Biochemist: The target is the ribonuclease E inhibitor RraB from Alphaproteobacteria: MSLYDENEEVLRRMAAAGDDLGRPRPMDFSHLFPTREGAIAFARRVDAEGFTPVVRPYDKPGLPFDVTVTTAPMLPTCANVTATEQRLATLAAEQGGRPDGWGCFEA

The starting nanobody, numbered sequentially along its chain, is: EVQLLESGGGLVQPGGSLRLSCAASGRTFSDYAIGWFRQAPGKGREFVATISGRRGITYYGDSVKGRFTISRDNSKNTAYLQMNSLRAEDTAVYYCAATPSNYYFSGGETAWDYWGQGTQVTVSS

Computed backbone of the complex, before any changes:
């Protein structure tokens, strides 16, 4: 199943639960890193692009640093979510990071 | 805050069944979605199932669809994972987790705020 197909399923479930997908909302994209230095470098990079990163320790051997990146309010279309997830995953990978999914509050 | 305690793990033969429980204490249980994750020896933590707080909307990982059923009883502050047709590859420590019920996620583990200690399930002949 492609990343696009996975995200489409999640968004379909949000709509079934009563969410209004036509309303923009901030979205959170999470990433795990093997080093503090890589997490900080990724955070600085995405901050410069207008995202809001938060670096925190995470209790996971081999990947003990979480950087969760919050967007300005965005329309949660499958295309928008997938493109943002892929962009951030590419930037994270430059620092050894791995994506860990996305989330948002209902709107 | 909410505190979570798993129970019901054990040794079972292939093809058997087991029911796990996740008892919650602290805040109003219905305000939280409950998820189950599992971790086999030497592997990463894998999403198993989730159930939303008040509406009971469920979602399952592909490896367990059709075999596992998540449910909840908000009057007992407990969620359950009914595991049927168990296979050796289901052997793992099973963790329950909680996150606010008005939050949606794509299955990543970092979206979950509260975690139990885990209960061991071993499927062996």

Structural biologist: Every structure and outcome here is a model's prediction, plausible but unverified by measurement.

Biochemist: The first candidate is G108N in the binder's CDR3, where the glycine only grazes target D100. Should I worry about binding?

Structural biologist: Yes, it is predicted to be far worse, so the starting design remains the incumbent. No reliable pose emerges. The loop may need glycine's flexibility, or have no room for a side chain here.

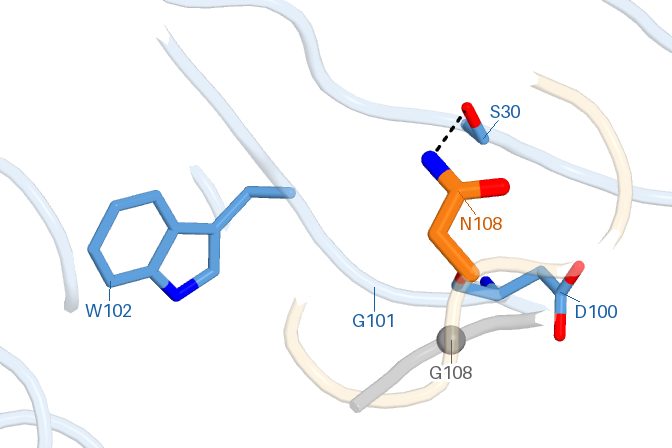
G108N near target S30, D100, G101 and W102, with the old side chain gray, the new one orange and target residues blue. These views use one predicted model apiece and draw its polar contacts as dashes; the description keeps to bonds found in a majority of the models.

Biochemist: Binder S106, also in CDR3, rests against target W102 and hydrogen-bonds to its backbone, both backbone to backbone and through the hydroxyl. How does S106D compare with the incumbent?

Structural biologist: Its predicted affinity falls short, and the model cannot place it with confidence. Aspartate cannot donate a hydrogen bond as the hydroxyl can, and probably fits poorly so close to the target's backbone.

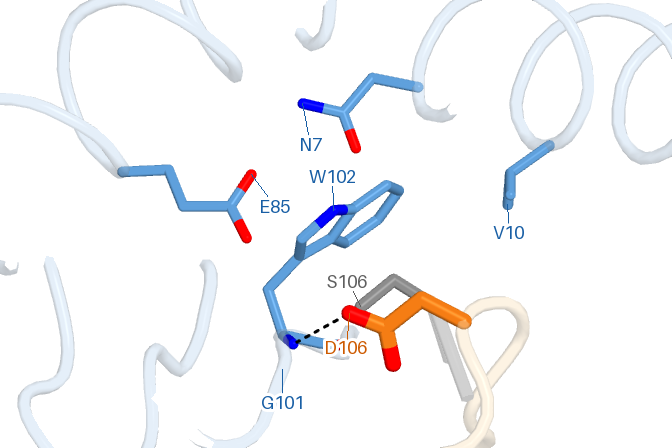
S106D with target N7, V10, G101 and W102.

Biochemist: Can S106M, replacing that same serine against target W102, out-bind the incumbent?

Structural biologist: No, it is predicted to bind less well, again without a trustworthy pose. Since both a charged and a greasy replacement lose, I infer that the site favors serine's small size and hydroxyl.

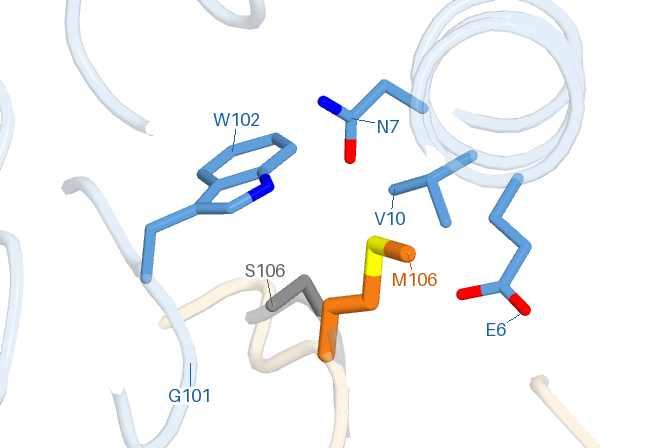
S106M with target E6, N7, V10, G101 and W102.

Biochemist: Binder N102 in CDR3 lies against target F105 and E106, sharing a backbone hydrogen bond with E106. What does N102H do?

Structural biologist: Predicted binding is about unchanged, and the incumbent stays. Histidine gives up those contacts for target G103 and C104. Binder S52 gains a hydrogen bond to target E106, and binder R55 moves its hydrogen bond from target A17 to G18, while binder Y59 and Y104 lose some packing. The gains and losses seem to cancel.

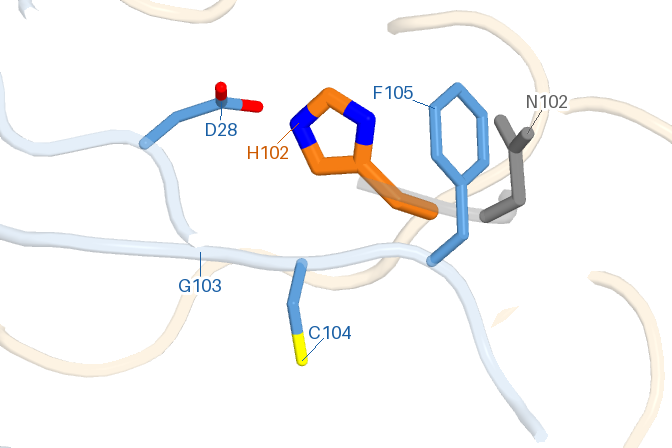
N102H with target D28, G103, C104 and F105, the old binder laid onto the new pose.

Biochemist: N102Y puts a larger ring in place of that asparagine beside target F105 and E106. Might that wreck binding?

Structural biologist: It is predicted to weaken it. Tyrosine contacts target C104 and F105, and the pose shifts. Much of the rearrangement resembles histidine's, but binder R55 loses its hydrogen bond to target A17 without forming another. Perhaps tyrosine is too bulky to be accommodated as well.

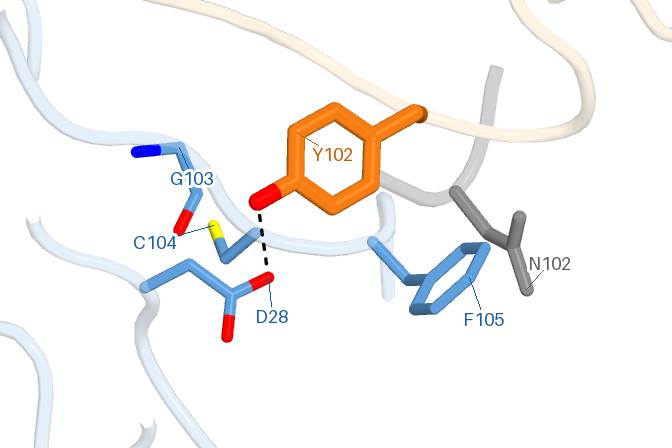
N102Y with target D28, G103, C104 and F105, the old binder laid onto the new pose.

Biochemist: Binder I57 in CDR2 has no consistent contact with the target. How does I57A measure up?

Structural biologist: It outperforms the incumbent in predicted affinity and takes its place. Alanine lightly touches R13, M14 and A17 on a target helix, although binder R55 loses its hydrogen bond to the A17 backbone. A smaller side chain may let CDR2 settle more comfortably against that helix.

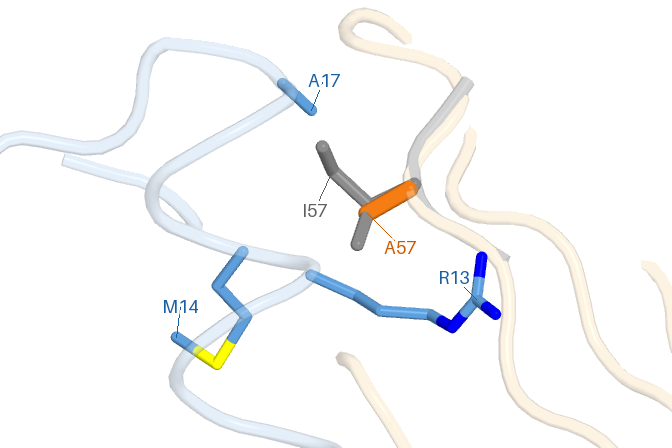
I57A with target R13, M14 and A17, the old binder laid onto the new pose.

Biochemist: With I57A carried forward, can A111Q bind better still? That CDR3 alanine just brushes target R56.

Structural biologist: No, it falls short in the prediction. Glutamine forms a hydrogen bond to target S30, but binder Y104 loses one to target E106. The longer side chain may disturb the loop enough to outweigh its new bond.

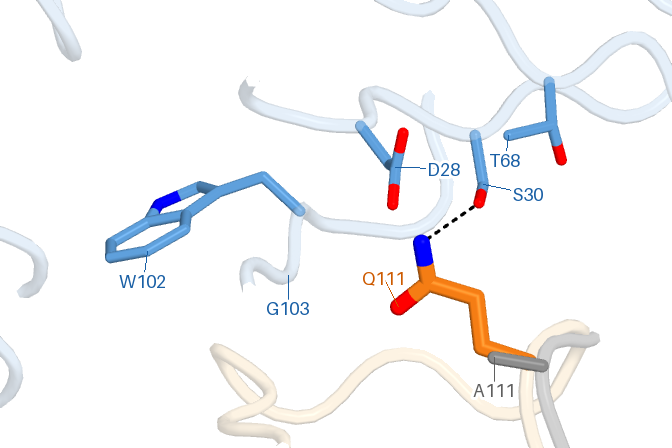
A111Q with target D28, S30, T68, W102 and G103.

Biochemist: Binder T99, early in CDR3, makes no lasting target contact. What consequence does T99R have?

Structural biologist: Modelled binding becomes weaker. Arginine finds no steady partner either, so the contacts don't explain the loss. An effect on the loop's own shape is possible.

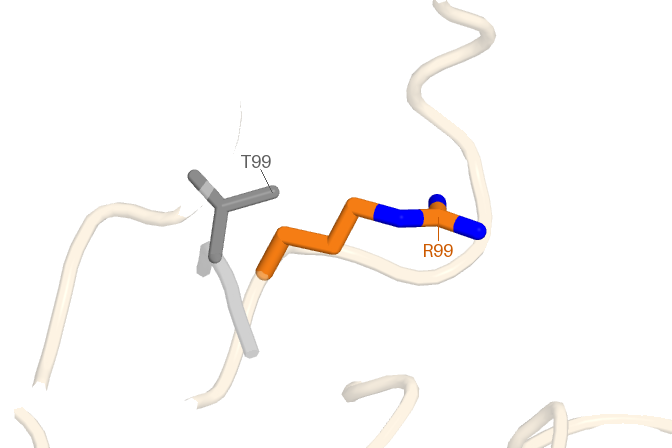
T99R, with no target residue close enough to be drawn.

Biochemist: Binder Y104 in CDR3 packs against target M14 and E106, hydrogen-bonds to E106, and pairs its backbone with that of target C104. Is Y104L cause for concern?

Structural biologist: Yes, binding is predicted to worsen. Leucine keeps the M14 contact but loses those with E106 and C104. Hydrophobic bulk alone seems insufficient, whereas tyrosine offers both a broad ring for methionine and a hydroxyl for glutamate.

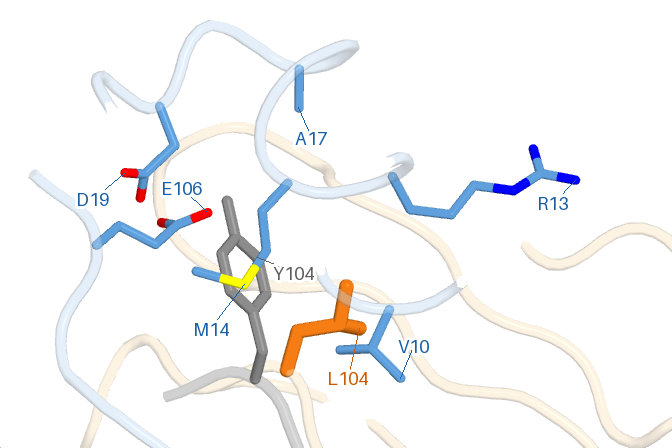
Y104L with target V10, R13, M14, A17, D19 and E106.

Biochemist: Binder G108 sits in light contact with target D100 and G101 in the incumbent. How does G108S compare?

Structural biologist: Its predicted affinity is far lower, and no dependable pose is found. Even a small side chain fares badly, as asparagine did, which suggests a need for glycine's backbone freedom or lack of bulk. A residue can matter greatly while hardly touching the target.

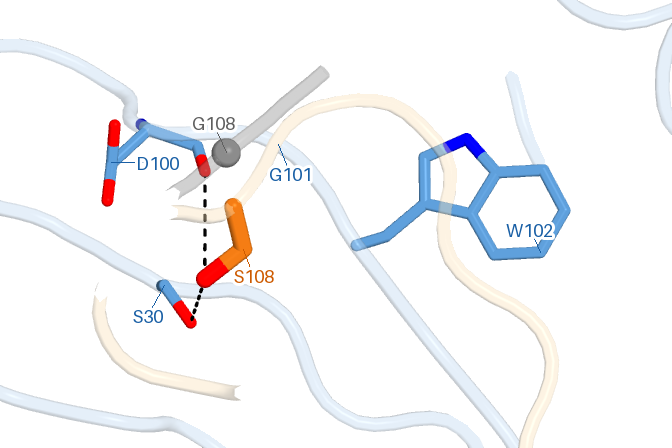
G108S with target S30, D100, G101 and W102.

Biochemist: Binder F105 in CDR3 only skims target W102 and G103. Can F105W beat the incumbent?

Structural biologist: No, the prediction is roughly a tie, so phenylalanine stays. The tryptophan's backbone hydrogen-bonds to target R13, and binder P100 gains contact with target F105. Neither brings a clear benefit, and the larger ring itself appears to add little.

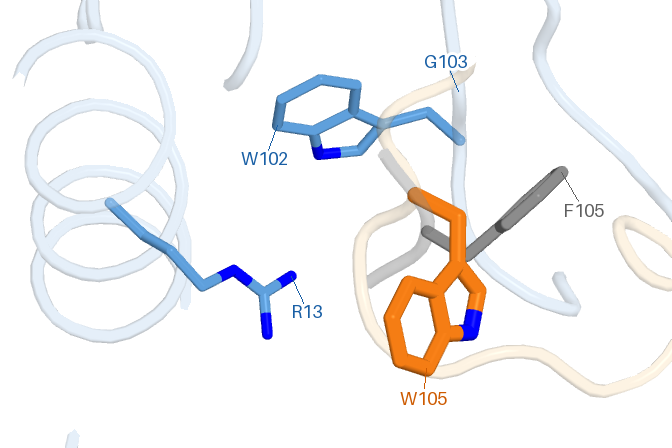
F105W with target R13, W102 and G103.

Biochemist: What happens with A57V, where the binder's alanine lightly touches target R13, M14 and A17?

Structural biologist: Binding is expected to weaken. Valine packs against R13 but no longer touches M14 or A17. Both valine and the original isoleucine branch close to the backbone, and both trail alanine, so such bulk probably sits awkwardly against this helix.

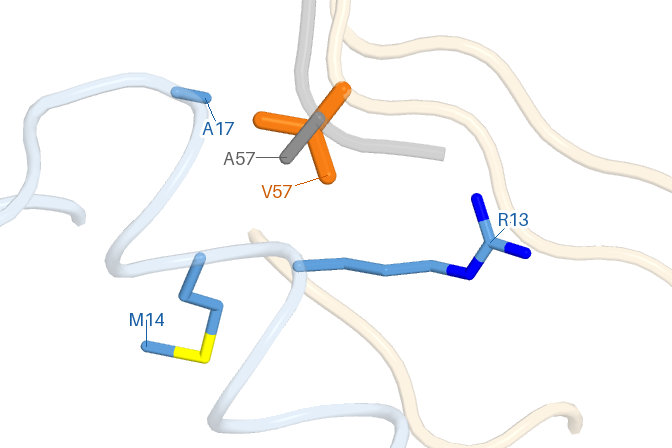
A57V with target R13, M14 and A17.

Biochemist: F105A removes the binder's ring that skims target W102 and G103. Should I expect damage?

Structural biologist: No, it should enhance binding, by the model's account, and it joins I57A in the incumbent. Alanine makes the same faint contacts, so they don't explain the gain. With tryptophan no better than phenylalanine, a ring here may simply hinder the loop's fit.

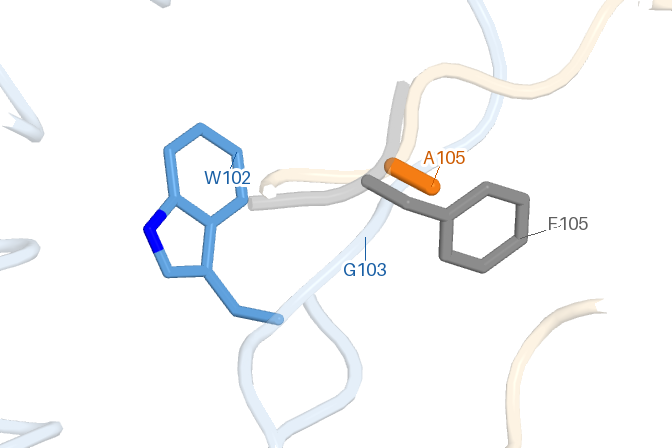
F105A with target W102 and G103.

Biochemist: Binder N102 still rests on target F105 and E106, with its backbone bond to E106. How does N102D compare with this incumbent?

Structural biologist: It matches it closely in predicted affinity, and asparagine is retained. Aspartate has nearly the same shape and keeps the same contacts. The added charge seems tolerated even beside a glutamate, perhaps because the hydrogen bond runs between backbones.

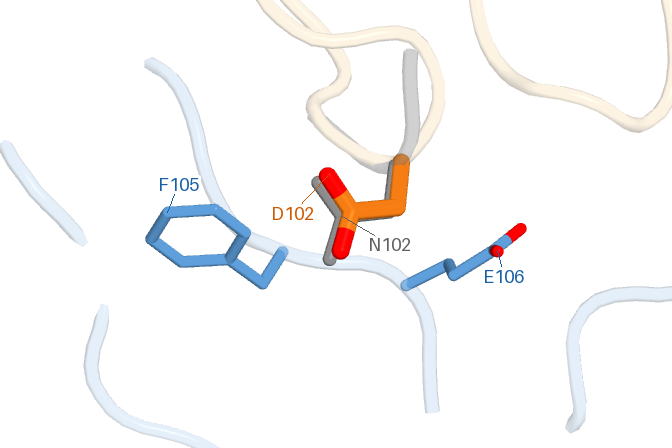
N102D with target F105 and E106.

Biochemist: Binder T110 in CDR3 hydrogen-bonds to target S30 and D100, packs against L32, Y58, D66 and D100, and uses its backbone to bond with R56 and D100. Can T110S do better?

Structural biologist: No, predicted binding falls short. Serine keeps the backbone bonds, the Y58 packing and the hydroxyl bond to D100, but trades S30 for a hydrogen bond to D66 and loses L32. Binder T58 also gains a bond to target R13. Threonine's methyl group probably fills space by L32 and helps orient the hydroxyl.

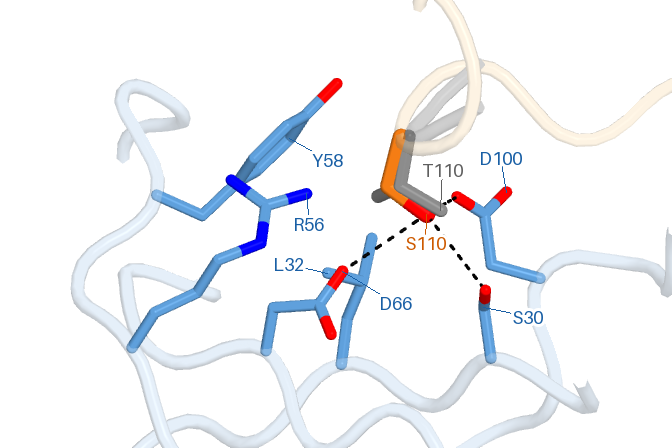
T110S with target S30, L32, R56, Y58, D66 and D100.

Biochemist: Binder Y103 in CDR3 hydrogen-bonds to target D28 and lies along target G103, C104 and F105. What follows from Y103P?

Structural biologist: Computed binding becomes far weaker. Proline merely grazes target W102 and G103, and binder N102 loses its packing on target F105 and its backbone bond to E106. Binder S52, R54 and R55 bond to E106 instead, evidently without compensating. Losing the ring and hydroxyl while constraining the backbone probably unseats this stretch of CDR3.

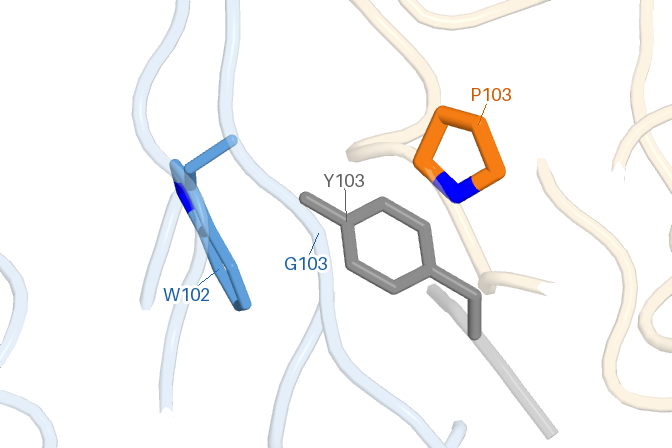
Y103P with target W102 and G103, the old binder laid onto the new pose.

Biochemist: Binder Y59 in CDR2 leans on target E9 and V10. Should Y59I worry me?

Structural biologist: Yes, binding is predicted to worsen. Isoleucine contacts target R13 instead of E9 and V10. The shorter, branched side chain probably cannot cover that part of the helix as the flat ring does.

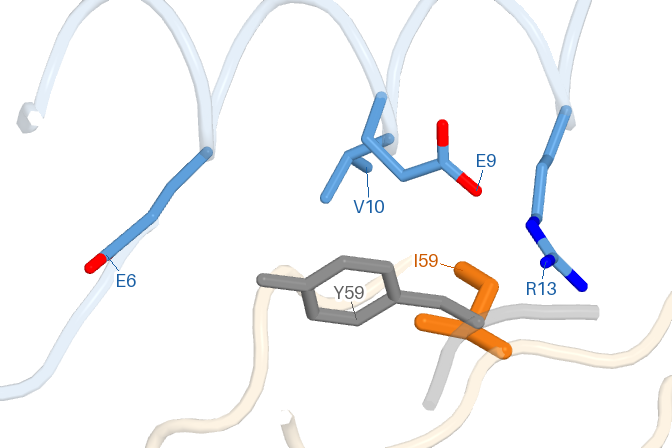
Y59I with target E6, E9, V10 and R13.

Biochemist: Which design comes out best overall?

Structural biologist: The one carrying I57A and F105A. It has a confidently modelled interface and is predicted to bind far better than the start: EVQLLESGGGLVQPGGSLRLSCAASGRTFSDYAIGWFRQAPGKGREFVATISGRRGATYYGDSVKGRFTISRDNSKNTAYLQMNSLRAEDTAVYYCAATPSNYYASGGETAWDYWGQGTQVTVSS

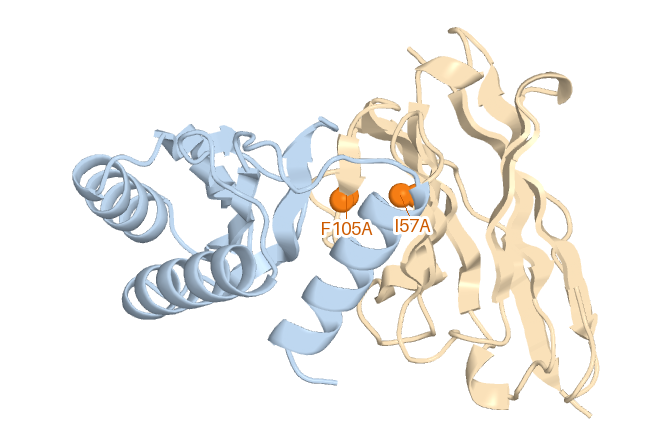
The whole final complex, with the target pale blue, the binder pale orange and the side chains that differ from the start as orange spheres.

Biochemist: What does this target want from a binder?

Structural biologist: The predictions favor a CDR3 that pairs its backbone with the target's W102 to E106 stretch, through binder N102, Y104 and S106. They favor tyrosine at binder 103 and 104, with rings to pack and hydroxyls within reach of target D28 and E106. Serine suits binder 106, and threonine suits 110, between target S30, L32 and D100. Binder E109 forms a salt bridge with target K60, though no mutation tests it. Against the target helix, the model prefers the aromatic Y59 in CDR2.

Small residues are favored at the remaining sensitive spots: alanine at binder 57, 105 and 111, and glycine at 108. Position 102 tolerates asparagine, aspartate or histidine, but tyrosine less well. The predictions argue most strongly against a side chain at 108 or proline at 103, and also against branching at 57, larger residues at 106, arginine at 99, and aliphatic replacements for Y59 and Y104.